# Side-chain replacements in a minibinder against a Chloroflexota cupin

The starting design is a 69-residue helical minibinder that lies against a cupin domain-containing protein from Chloroflexota, making most of its contacts through its second helix.

Target sequence: MQVRKISEVEKEPAAGPLFTSDDVARQPLAPDSNDFNVSVVSFGVGVRNKFHYHESDQLLIVTEGRGVVVTESGDRAEVEAGDVVFAPAGEKHWHGSLPDTSFAHITVTRKGGQTTQTEE

Starting binder sequence: SEEEAKKIALEILDEIQKDFDDFLDNIKEKYGSGDSEVSKLIAELVKKIRRDFLIIIFELAVLIPHPDR

Computed backbone of the complex, before any changes:
Amino acid sequence: MQVRKISEVEKEPAAGPLFTSDDVARQPLAPDSNDFNVSVVSFGVGVRNKFHYHESDQLLIVTEGRGVVVTESGDRAEVEAGDVVFAPAGEKHWHGSLPDTSFAHITVTRKGGQTTQTEE
Amino acid sequence: SEEEAKKIALEILDEIQKDFDDFLDNIKEKYGSGDSEVSKLIAELVKKIRRDFLIIIFELAVLIPHPDR
């Protein structure tokens, strides 16, 4: 059994082609898990990821600030700390911080599942 | 004030988003709700337009003038 305090986990840069800015960090929470890919992802102000989908289901558990989630079907929801977003496997979406706030969430996906970016 | 101007600009973007969503919903209802190939194409076009529009709204909100931007 491992217990972690999120505030004590070091933030690592998480920049890459999926994000619109390099003002993104991640904190791995269960790196030794065989089944779960679990991290905090922190977005700076006015930062989003690009349209993508996951091979597995995804949970987003909002821990800090306020954000927006948008699906390819045109659904849009504003979310805040305490909200849980369920993104089914294959659902194309993006999310990011609202204009005046940072945004952080825990993401949970299946370990080893692929993420496919669909926006250039 | 600068803070007031930013608030007004964000409110304008919110109004634009709501009005355009309503417009797209009306187009889909009038022309995209049937079973024809043309109706299905219109429903798909409305979906793609809304998708791109929501990105544009987000990126415009990021550009609204602020002392730190």
């Amino acid at each position: 059994m491992q217990v972690r305090k999120i505030s004590e986990v070091e933030k690592e840069p998480a920049a890459g082609p999926l994000f619109t800015s390099d003002d993104v960090a991640r904190q791995p929470l269960a790196p030794d898990s065989n089944d779960f890919n679990v991290s905090v992802v922190s977005f700076g102000v006015g930062v989003r990821n690009k349209f993508h989908y996951h091979e597995s289901d995804q949970l987003l558990i909002v821990t800090e600030g306020r954000g927006v989630v948008v699906t390819e079907s045109g659904d849009r929801a504003e979310v805040e700390a305490g909200d849980v977003v369920f993104a089914p496997a294959g659902e194309k979406h993006w999310h990011g911080s609202l204009p005046d706030t940072s945004f952080a969430h825990i993401t949970v996906t299946r370990k080893g599942g692929q993420t496919t970016q669909t926006e250039e | 004030s600068e803070e007031e101007a930013k608030k007004i600009a964000l409110e304008i973007l919110d109004e634009i988003q709501k009005d355009f969503d309503d417009f797209l919903d009306n187009i889909k209802e009038k022309y995209g709700s049937g079973d024809s190939e043309v109706s299905k194409l219109i429903a798909e076009l409305v979906k793609k337009i809304r998708r791109d529009f929501l990105i544009i709204i987000f990126e415009l909100a990021v550009l609204i003038p602020h002392p730190d931007r």

The complexes described here are computed, and every binding outcome is a prediction drawn from them, not a measurement.

Along helix 2, binder K47, R50 and R51 meet the target's E72 to G74 stretch, while binder L54 and I55 cover target V70, R76, F51 and W94. Binder F58 sits among target V68, W94 and the G46 to R48 loop, and binder E59 forms a salt bridge with target R48. Farther along, binder A61 touches target P99 and binder V62 touches target G46. Helix 1 adds L10 against target P99 and Q17 against target R76.

Each candidate is made from, and compared with, the best design so far, called the parent sequence.

## Candidate 1: R51P

Binder R51 rests against target F51 and forms a salt bridge with target E72. Our model estimates that R51P diminishes binding, so arginine stays. The candidate cannot be placed reliably on the target. Proline lacks the backbone amide hydrogen that a helix uses for hydrogen bonding, so it probably distorts helix 2.

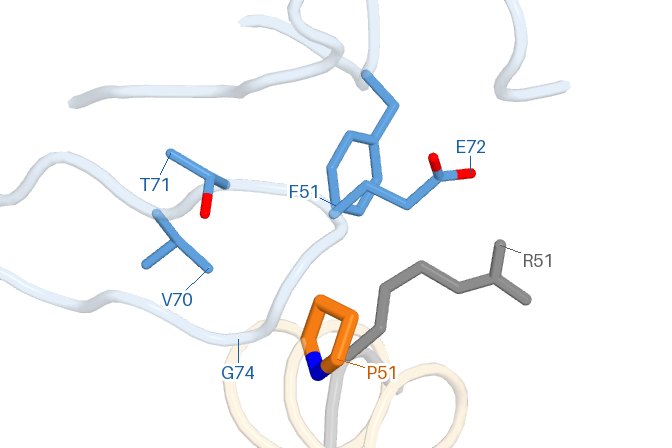
Binder R51P near target F51 and E72, with the old side chain gray, the new one orange and target residues blue. Each close-up shows one of several predicted models, with close polar atoms joined by dashes; only those that persist from model to model count as bonds in the text.

## Candidate 2: R50K

Binder R50 lies against target G74. The predicted outcome of R50K is no real change in binding, and the parent sequence stands. Lysine keeps the positive charge and a long flexible chain, which may be enough here, although the modeled pose is too uncertain to show its contacts.

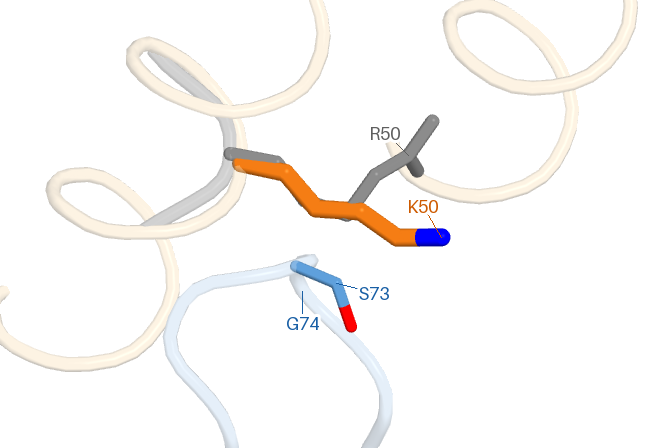
Binder R50K beside target S73 and G74.

## Candidate 3: P65L

Binder P65, at the end of helix 2, has no consistent contact with the target. In the prediction, P65L seems to enhance affinity greatly, and it enters the parent sequence.

Leucine settles against target P99 and D100. Binder F58 and V62 now reach target P99 too, while F58 loses target V47 and binder Q17 eases off target R76. Leucine likely supplies a useful nonpolar surface, and removing proline may also let the end of the helix sit more snugly on this loop.

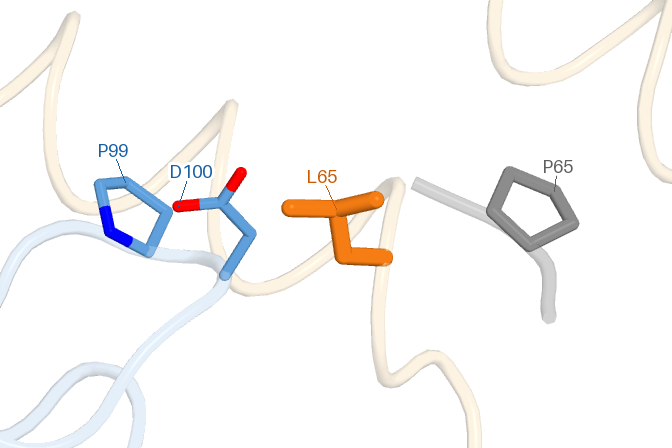
Binder P65L near target P99 and D100, with the old binder laid onto the new pose.

## Candidate 4: F58S

Binder F58 is surrounded by target G46, R48, V68, W94 and P99. The computed effect of F58S on binding is strongly detrimental, and the replacement is dropped. No dependable pose emerges. A small polar serine presumably leaves empty the largely nonpolar pocket that the ring fills.

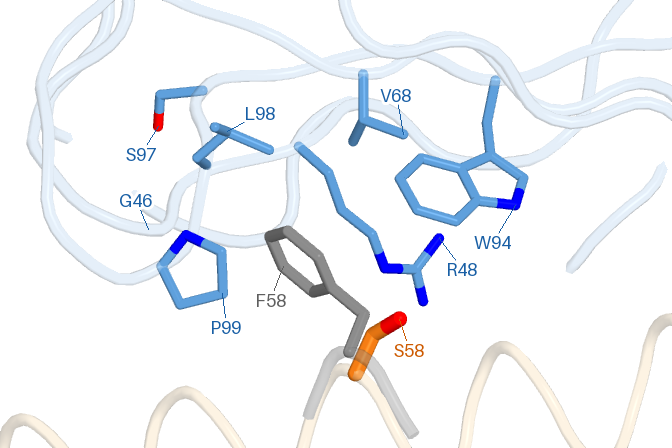
Binder F58S laid onto the earlier pose, among target G46, R48, V68, W94 and P99.

## Candidate 5: L54T

In the parent sequence, binder L54 touches target V70 and G74. Our model estimates that L54T leaves binding about the same, so leucine is retained. Threonine keeps the contact with target V70, loses G74 and hydrogen bonds to target W94. The polar gain may roughly offset the smaller packing surface.

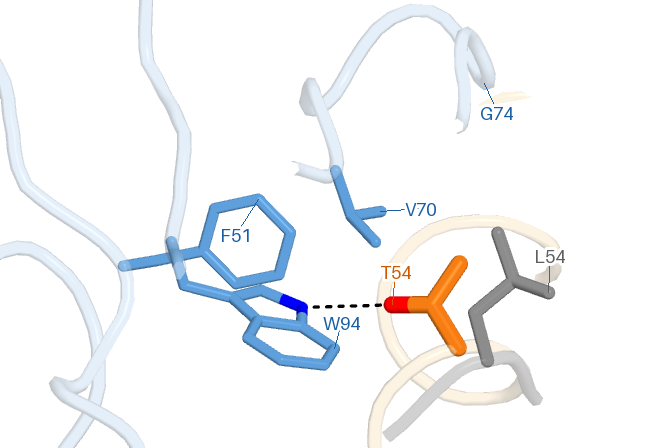
Binder L54T with target F51, V70, G74 and W94.

## Candidate 6: I55Q, A61V and V62A

Binder I55 contacts target R48, F51 and W94, binder A61 contacts target P99, and binder V62 contacts target G46 and P99. The predicted outcome of I55Q, A61V and V62A together is a large loss of binding, and none is kept.

The binder's placement becomes uncertain. Glutamine brings a polar group to an aromatic patch, valine adds bulk at 61 and alanine removes packing surface at 62. Any of these could contribute, and this candidate cannot separate them.

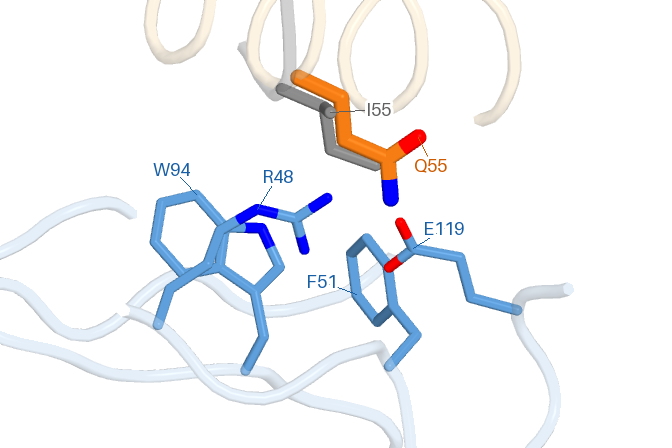
Binder I55Q laid onto the earlier pose, near target R48, F51, W94 and E119.

## Candidate 7: V62H

Binder V62 fits against target G46 and P99. As modeled, V62H seems to diminish affinity sharply, and valine stays. The model finds no convincing arrangement for this complex. Target G46 has no side chain, so the binder approaches the backbone closely here, and a larger, more polar ring may not fit.

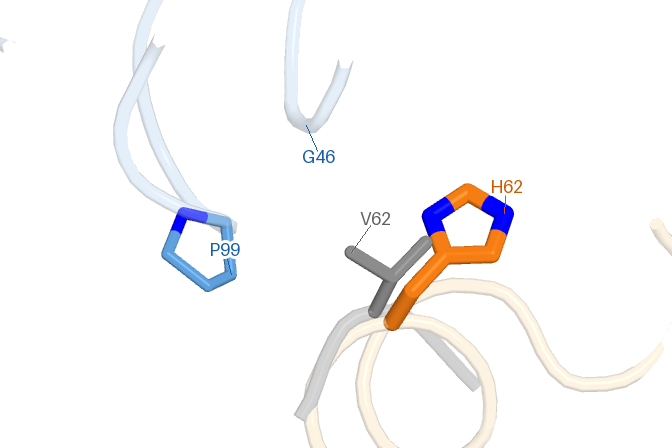
Binder V62H laid onto the earlier pose, beside target G46 and P99.

## Candidate 8: R51Y, I55K and F58Y

Binder R51 meets target F51 and E72, binder I55 covers target R48, F51 and W94, and binder F58 fills the pocket by target V68 and W94. The computed effect of R51Y, I55K and F58Y together on binding is detrimental, so the parent sequence is unchanged.

Binder Y51 touches the same neighbors without the salt bridge. Binder K55 pairs with target E119 but leaves target F51 and W94, and binder K47 loses target E72. Binder Y58 keeps its packing and hydrogen bonds to the backbone of target G46, V47 and S97. The losses may outweigh the new polar contacts, but this result cannot be assigned to any one replacement.

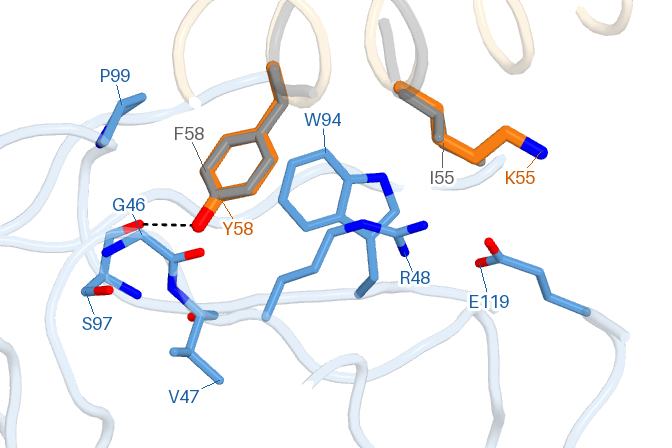
Binder F58Y and I55K with target G46, V47, R48, W94, S97 and E119.

## Candidate 9: Q17D

Binder Q17, on helix 1, only grazes target R76. Our model estimates that Q17D boosts binding, and it joins P65L in the parent sequence. Aspartate forms a salt bridge with target R76. Although it is shorter than glutamine, its negative charge probably turns a marginal contact into a useful attraction.

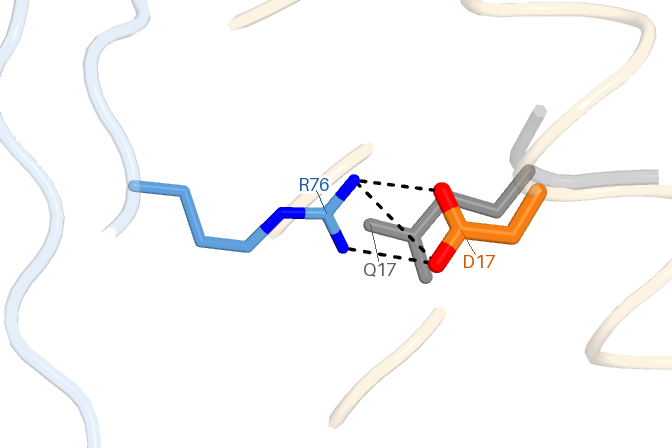
Binder Q17D beside target R76.

## Candidate 10: V62M

Binder V62 still lies against target G46 and P99. The predicted outcome of V62M is a large loss of binding, with no trustworthy pose, and the replacement is discarded. Methionine is nonpolar like valine but longer and unbranched, which suggests that this site needs a compact shape and that hydrophobicity alone is insufficient.

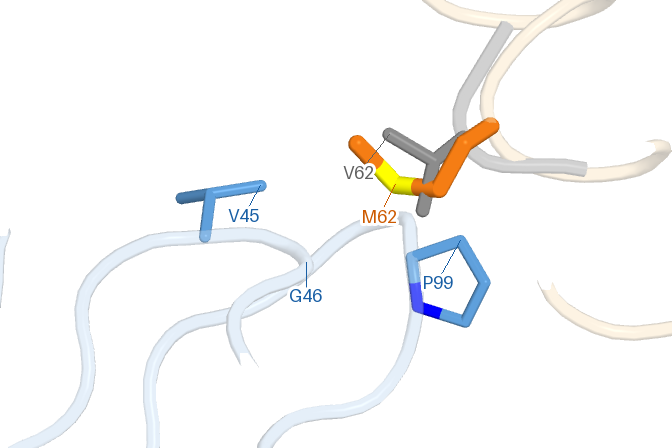
Binder V62M near target V45, G46 and P99.

## Candidate 11: L54E

Binder L54 now rests on target V70 and R76. In the prediction, L54E seems to diminish affinity, so leucine remains. Glutamate keeps target V70 and forms a salt bridge with target R76, but binder D17 loses its own bridge to that arginine and binder R50 loses target G74. The acidic side chains probably compete for one partner, so the new bridge merely displaces the old.

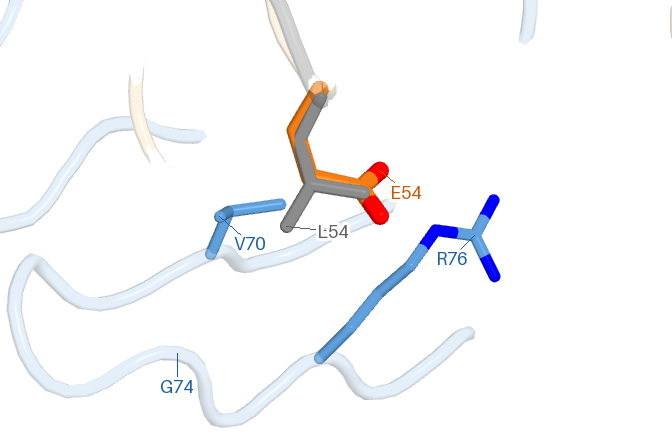
Binder L54E with target V70, G74 and R76.

## Candidate 12: I55L

Binder I55 sits against target R48, F51 and W94. The computed effect of I55L on binding is about neutral, and isoleucine is kept. Leucine holds target R48 and W94 but not F51. Elsewhere, binder L54 gains target G74 and binder K47 loses target E72. A nonpolar side chain of equal size appears to serve about equally well.

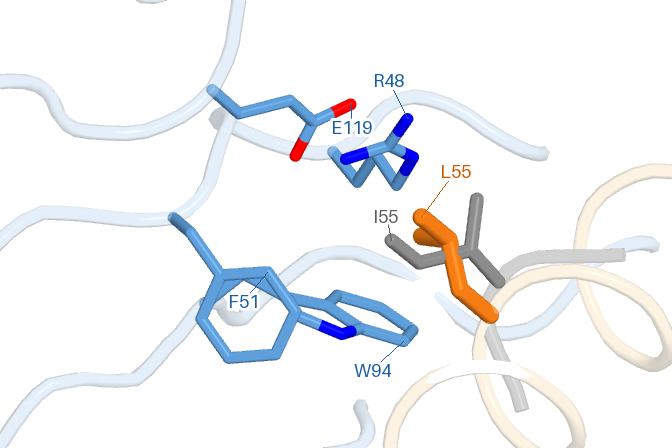
Binder I55L among target R48, F51, W94 and E119.

## Candidate 13: F58I

The ring of binder F58 contacts target G46, R48, V68, W94 and P99. Our model estimates that F58I greatly diminishes binding, and it is not carried forward. The pose is unresolved. Since nonpolar isoleucine fares poorly just as serine does, the pocket likely needs the reach and flat face of an aromatic ring.

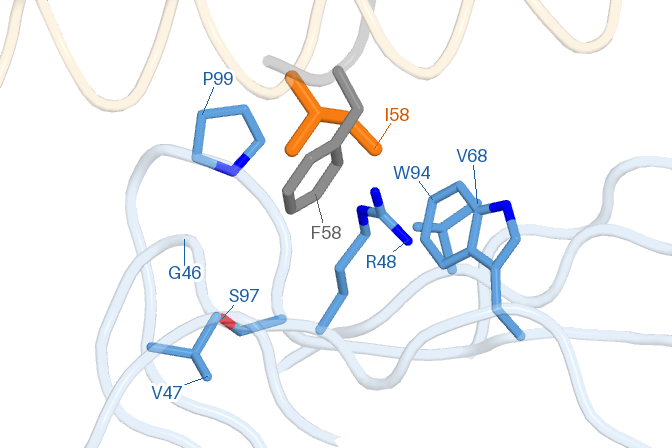
Binder F58I among target G46, R48, V68, W94 and P99.

## Candidate 14: R51Y

Binder R51 leans on target F51 and pairs with target E72. The predicted outcome of R51Y alone is a large loss of binding, so the parent sequence stands.

Tyrosine touches both residues without the salt bridge, and hydrogen bonds to target T118 and the backbone of T118 and E119. Binder D21 gains a salt bridge with target R76, while binder I55 trades target W94 for E119. The bulky ring may shift the helix away from target W94, though the contacts do not clearly explain so large a loss.

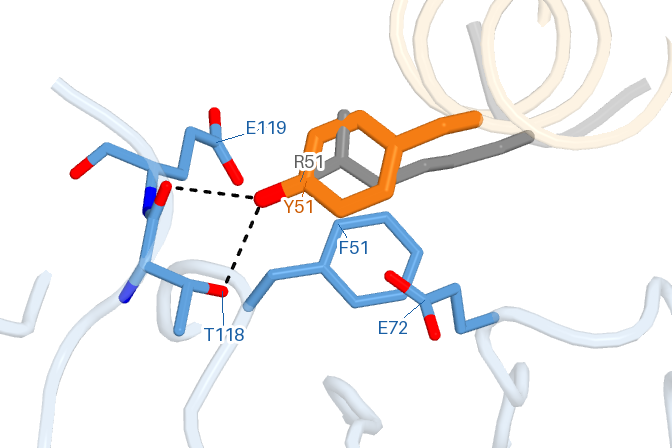
Binder R51Y with target F51, E72, T118 and E119.

## Candidate 15: F58Y

Binder F58 occupies the pocket lined by target G46, R48, V68, W94 and P99. As modeled, F58Y alone seems to enhance affinity, and it joins Q17D and P65L in the parent sequence.

Tyrosine preserves the ring's contacts and adds hydrogen bonds to the backbone of target V47 and S97. Binder L54 gains target G74, and binder I55 loses target R48. The hydroxyl probably satisfies backbone groups at the pocket's edge. This suggests that the loss in candidate 8 comes from the accompanying replacements.

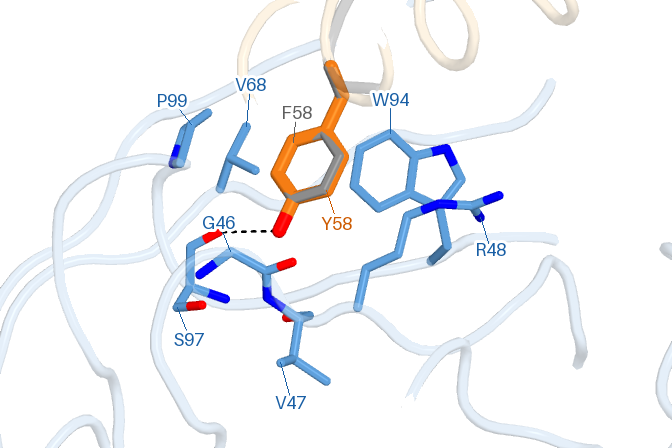
Binder F58Y with target V47, S97, V68, W94 and P99.

## Candidate 16: R51S

Binder R51 retains its contact with target F51 and its salt bridge with target E72. The computed effect of R51S on binding is roughly neutral, and the parent sequence keeps arginine. Serine touches only target F51. The salt bridge thus appears dispensable, pointing to helix distortion and ring bulk as the likelier problems with proline and tyrosine.

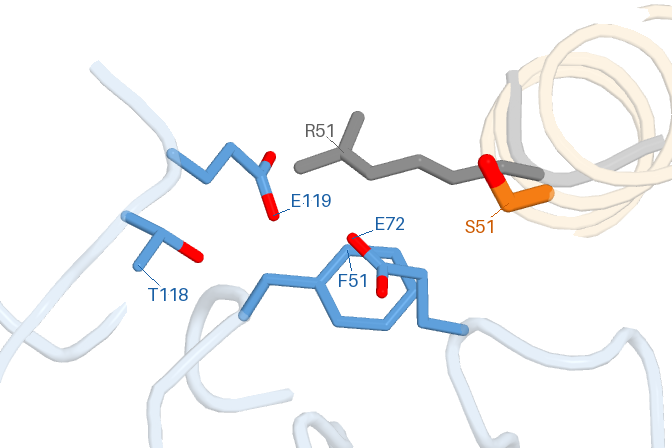
Binder R51S near target F51, E72, T118 and E119.

## Candidate 17: V62R

Binder V62 spans target G46 and P99. Our model estimates that V62R severely diminishes binding, so valine is retained. Arginine keeps target G46 but loses P99, while binder H66 picks up target V45. As with histidine and methionine, the side chain is probably too large for this close approach.

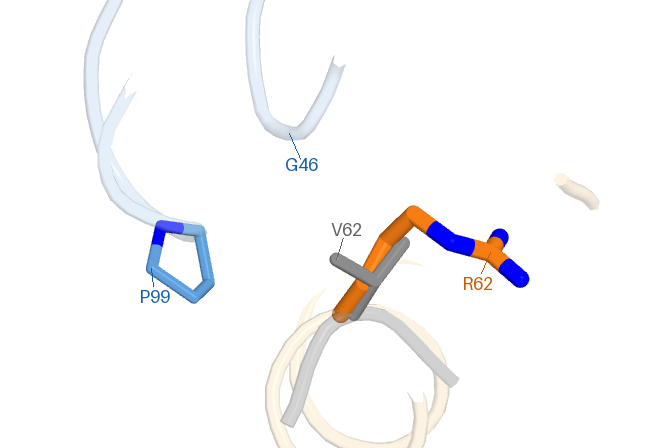
Binder V62R beside target G46 and P99.

## Candidate 18: R51S, L54R and A61K

Binder R51 contacts target F51 and E72, binder L54 contacts target V70, G74 and R76, and binder A61 contacts target P99. The predicted outcome of R51S, L54R and A61K together is a gain in binding, and all three are adopted.

Binder S51 touches target F51, and binder K61 stays against target P99. Binder R54 leaves target V70, hydrogen bonds to the backbone of target G74 and lies against target R76 despite their like charges. Binder I55 regains target R48, and binder R50 loses target G74. The backbone bond or lysine's longer chain may help. R51S alone is about neutral, but L54R and A61K are untested separately, so the gain belongs to the combination.

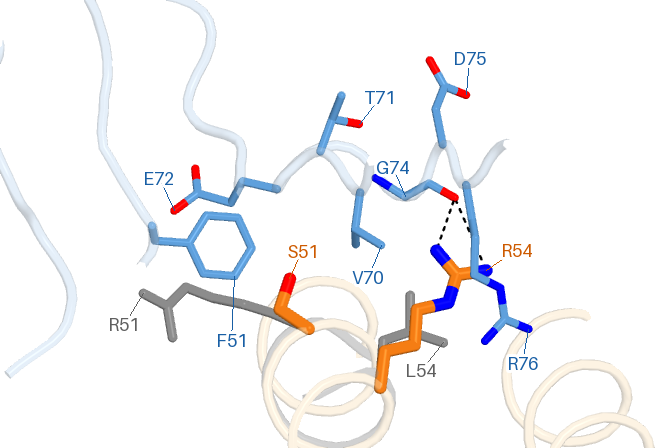
Binder L54R and R51S with target F51, V70, E72, G74 and R76.

## The resulting design

The best design carries Q17D, R51S, L54R, F58Y, A61K and P65L.

Final binder sequence: SEEEAKKIALEILDEIDKDFDDFLDNIKEKYGSGDSEVSKLIAELVKKIRSDFRIIIYELKVLILHPDR

It is predicted to bind far better than the starting design, and its interface is modeled with confidence. Beyond helix 2, binder H66 and R69 hydrogen bond to the backbone of target P99 and V45, respectively.

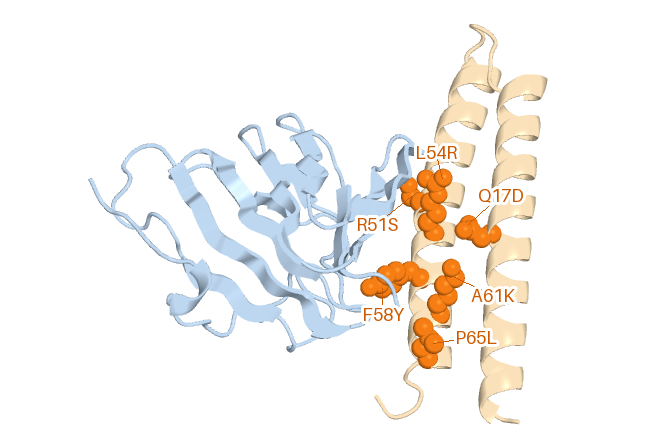
The whole final complex, with the target pale blue, the binder pale orange and side chains that differ from the start as orange spheres.

## What this target wants from a binder

The predictions favor an unbroken helix that places an aromatic ring at binder position 58, against target V68, W94 and P99. Tyrosine is the best residue tried there, probably because it also bonds to the target backbone. Around it, they favor compact valine at 62, leucine at 65 against target P99 and D100, and isoleucine or leucine at 55 over target W94. On helix 1, they favor aspartate at 17, paired with target R76.

Binder positions 51 and 54 allow more variety. Serine can stand in at 51 and threonine at 54, and S51, R54 and K61 are favored as a set.

The predictions argue against proline or tyrosine at binder position 51, removing the ring at 58, enlarging the side chain at 62, and placing an acid at 54 that competes with binder D17. New polar contacts appear most useful when they leave the central packing and the D17 salt bridge intact.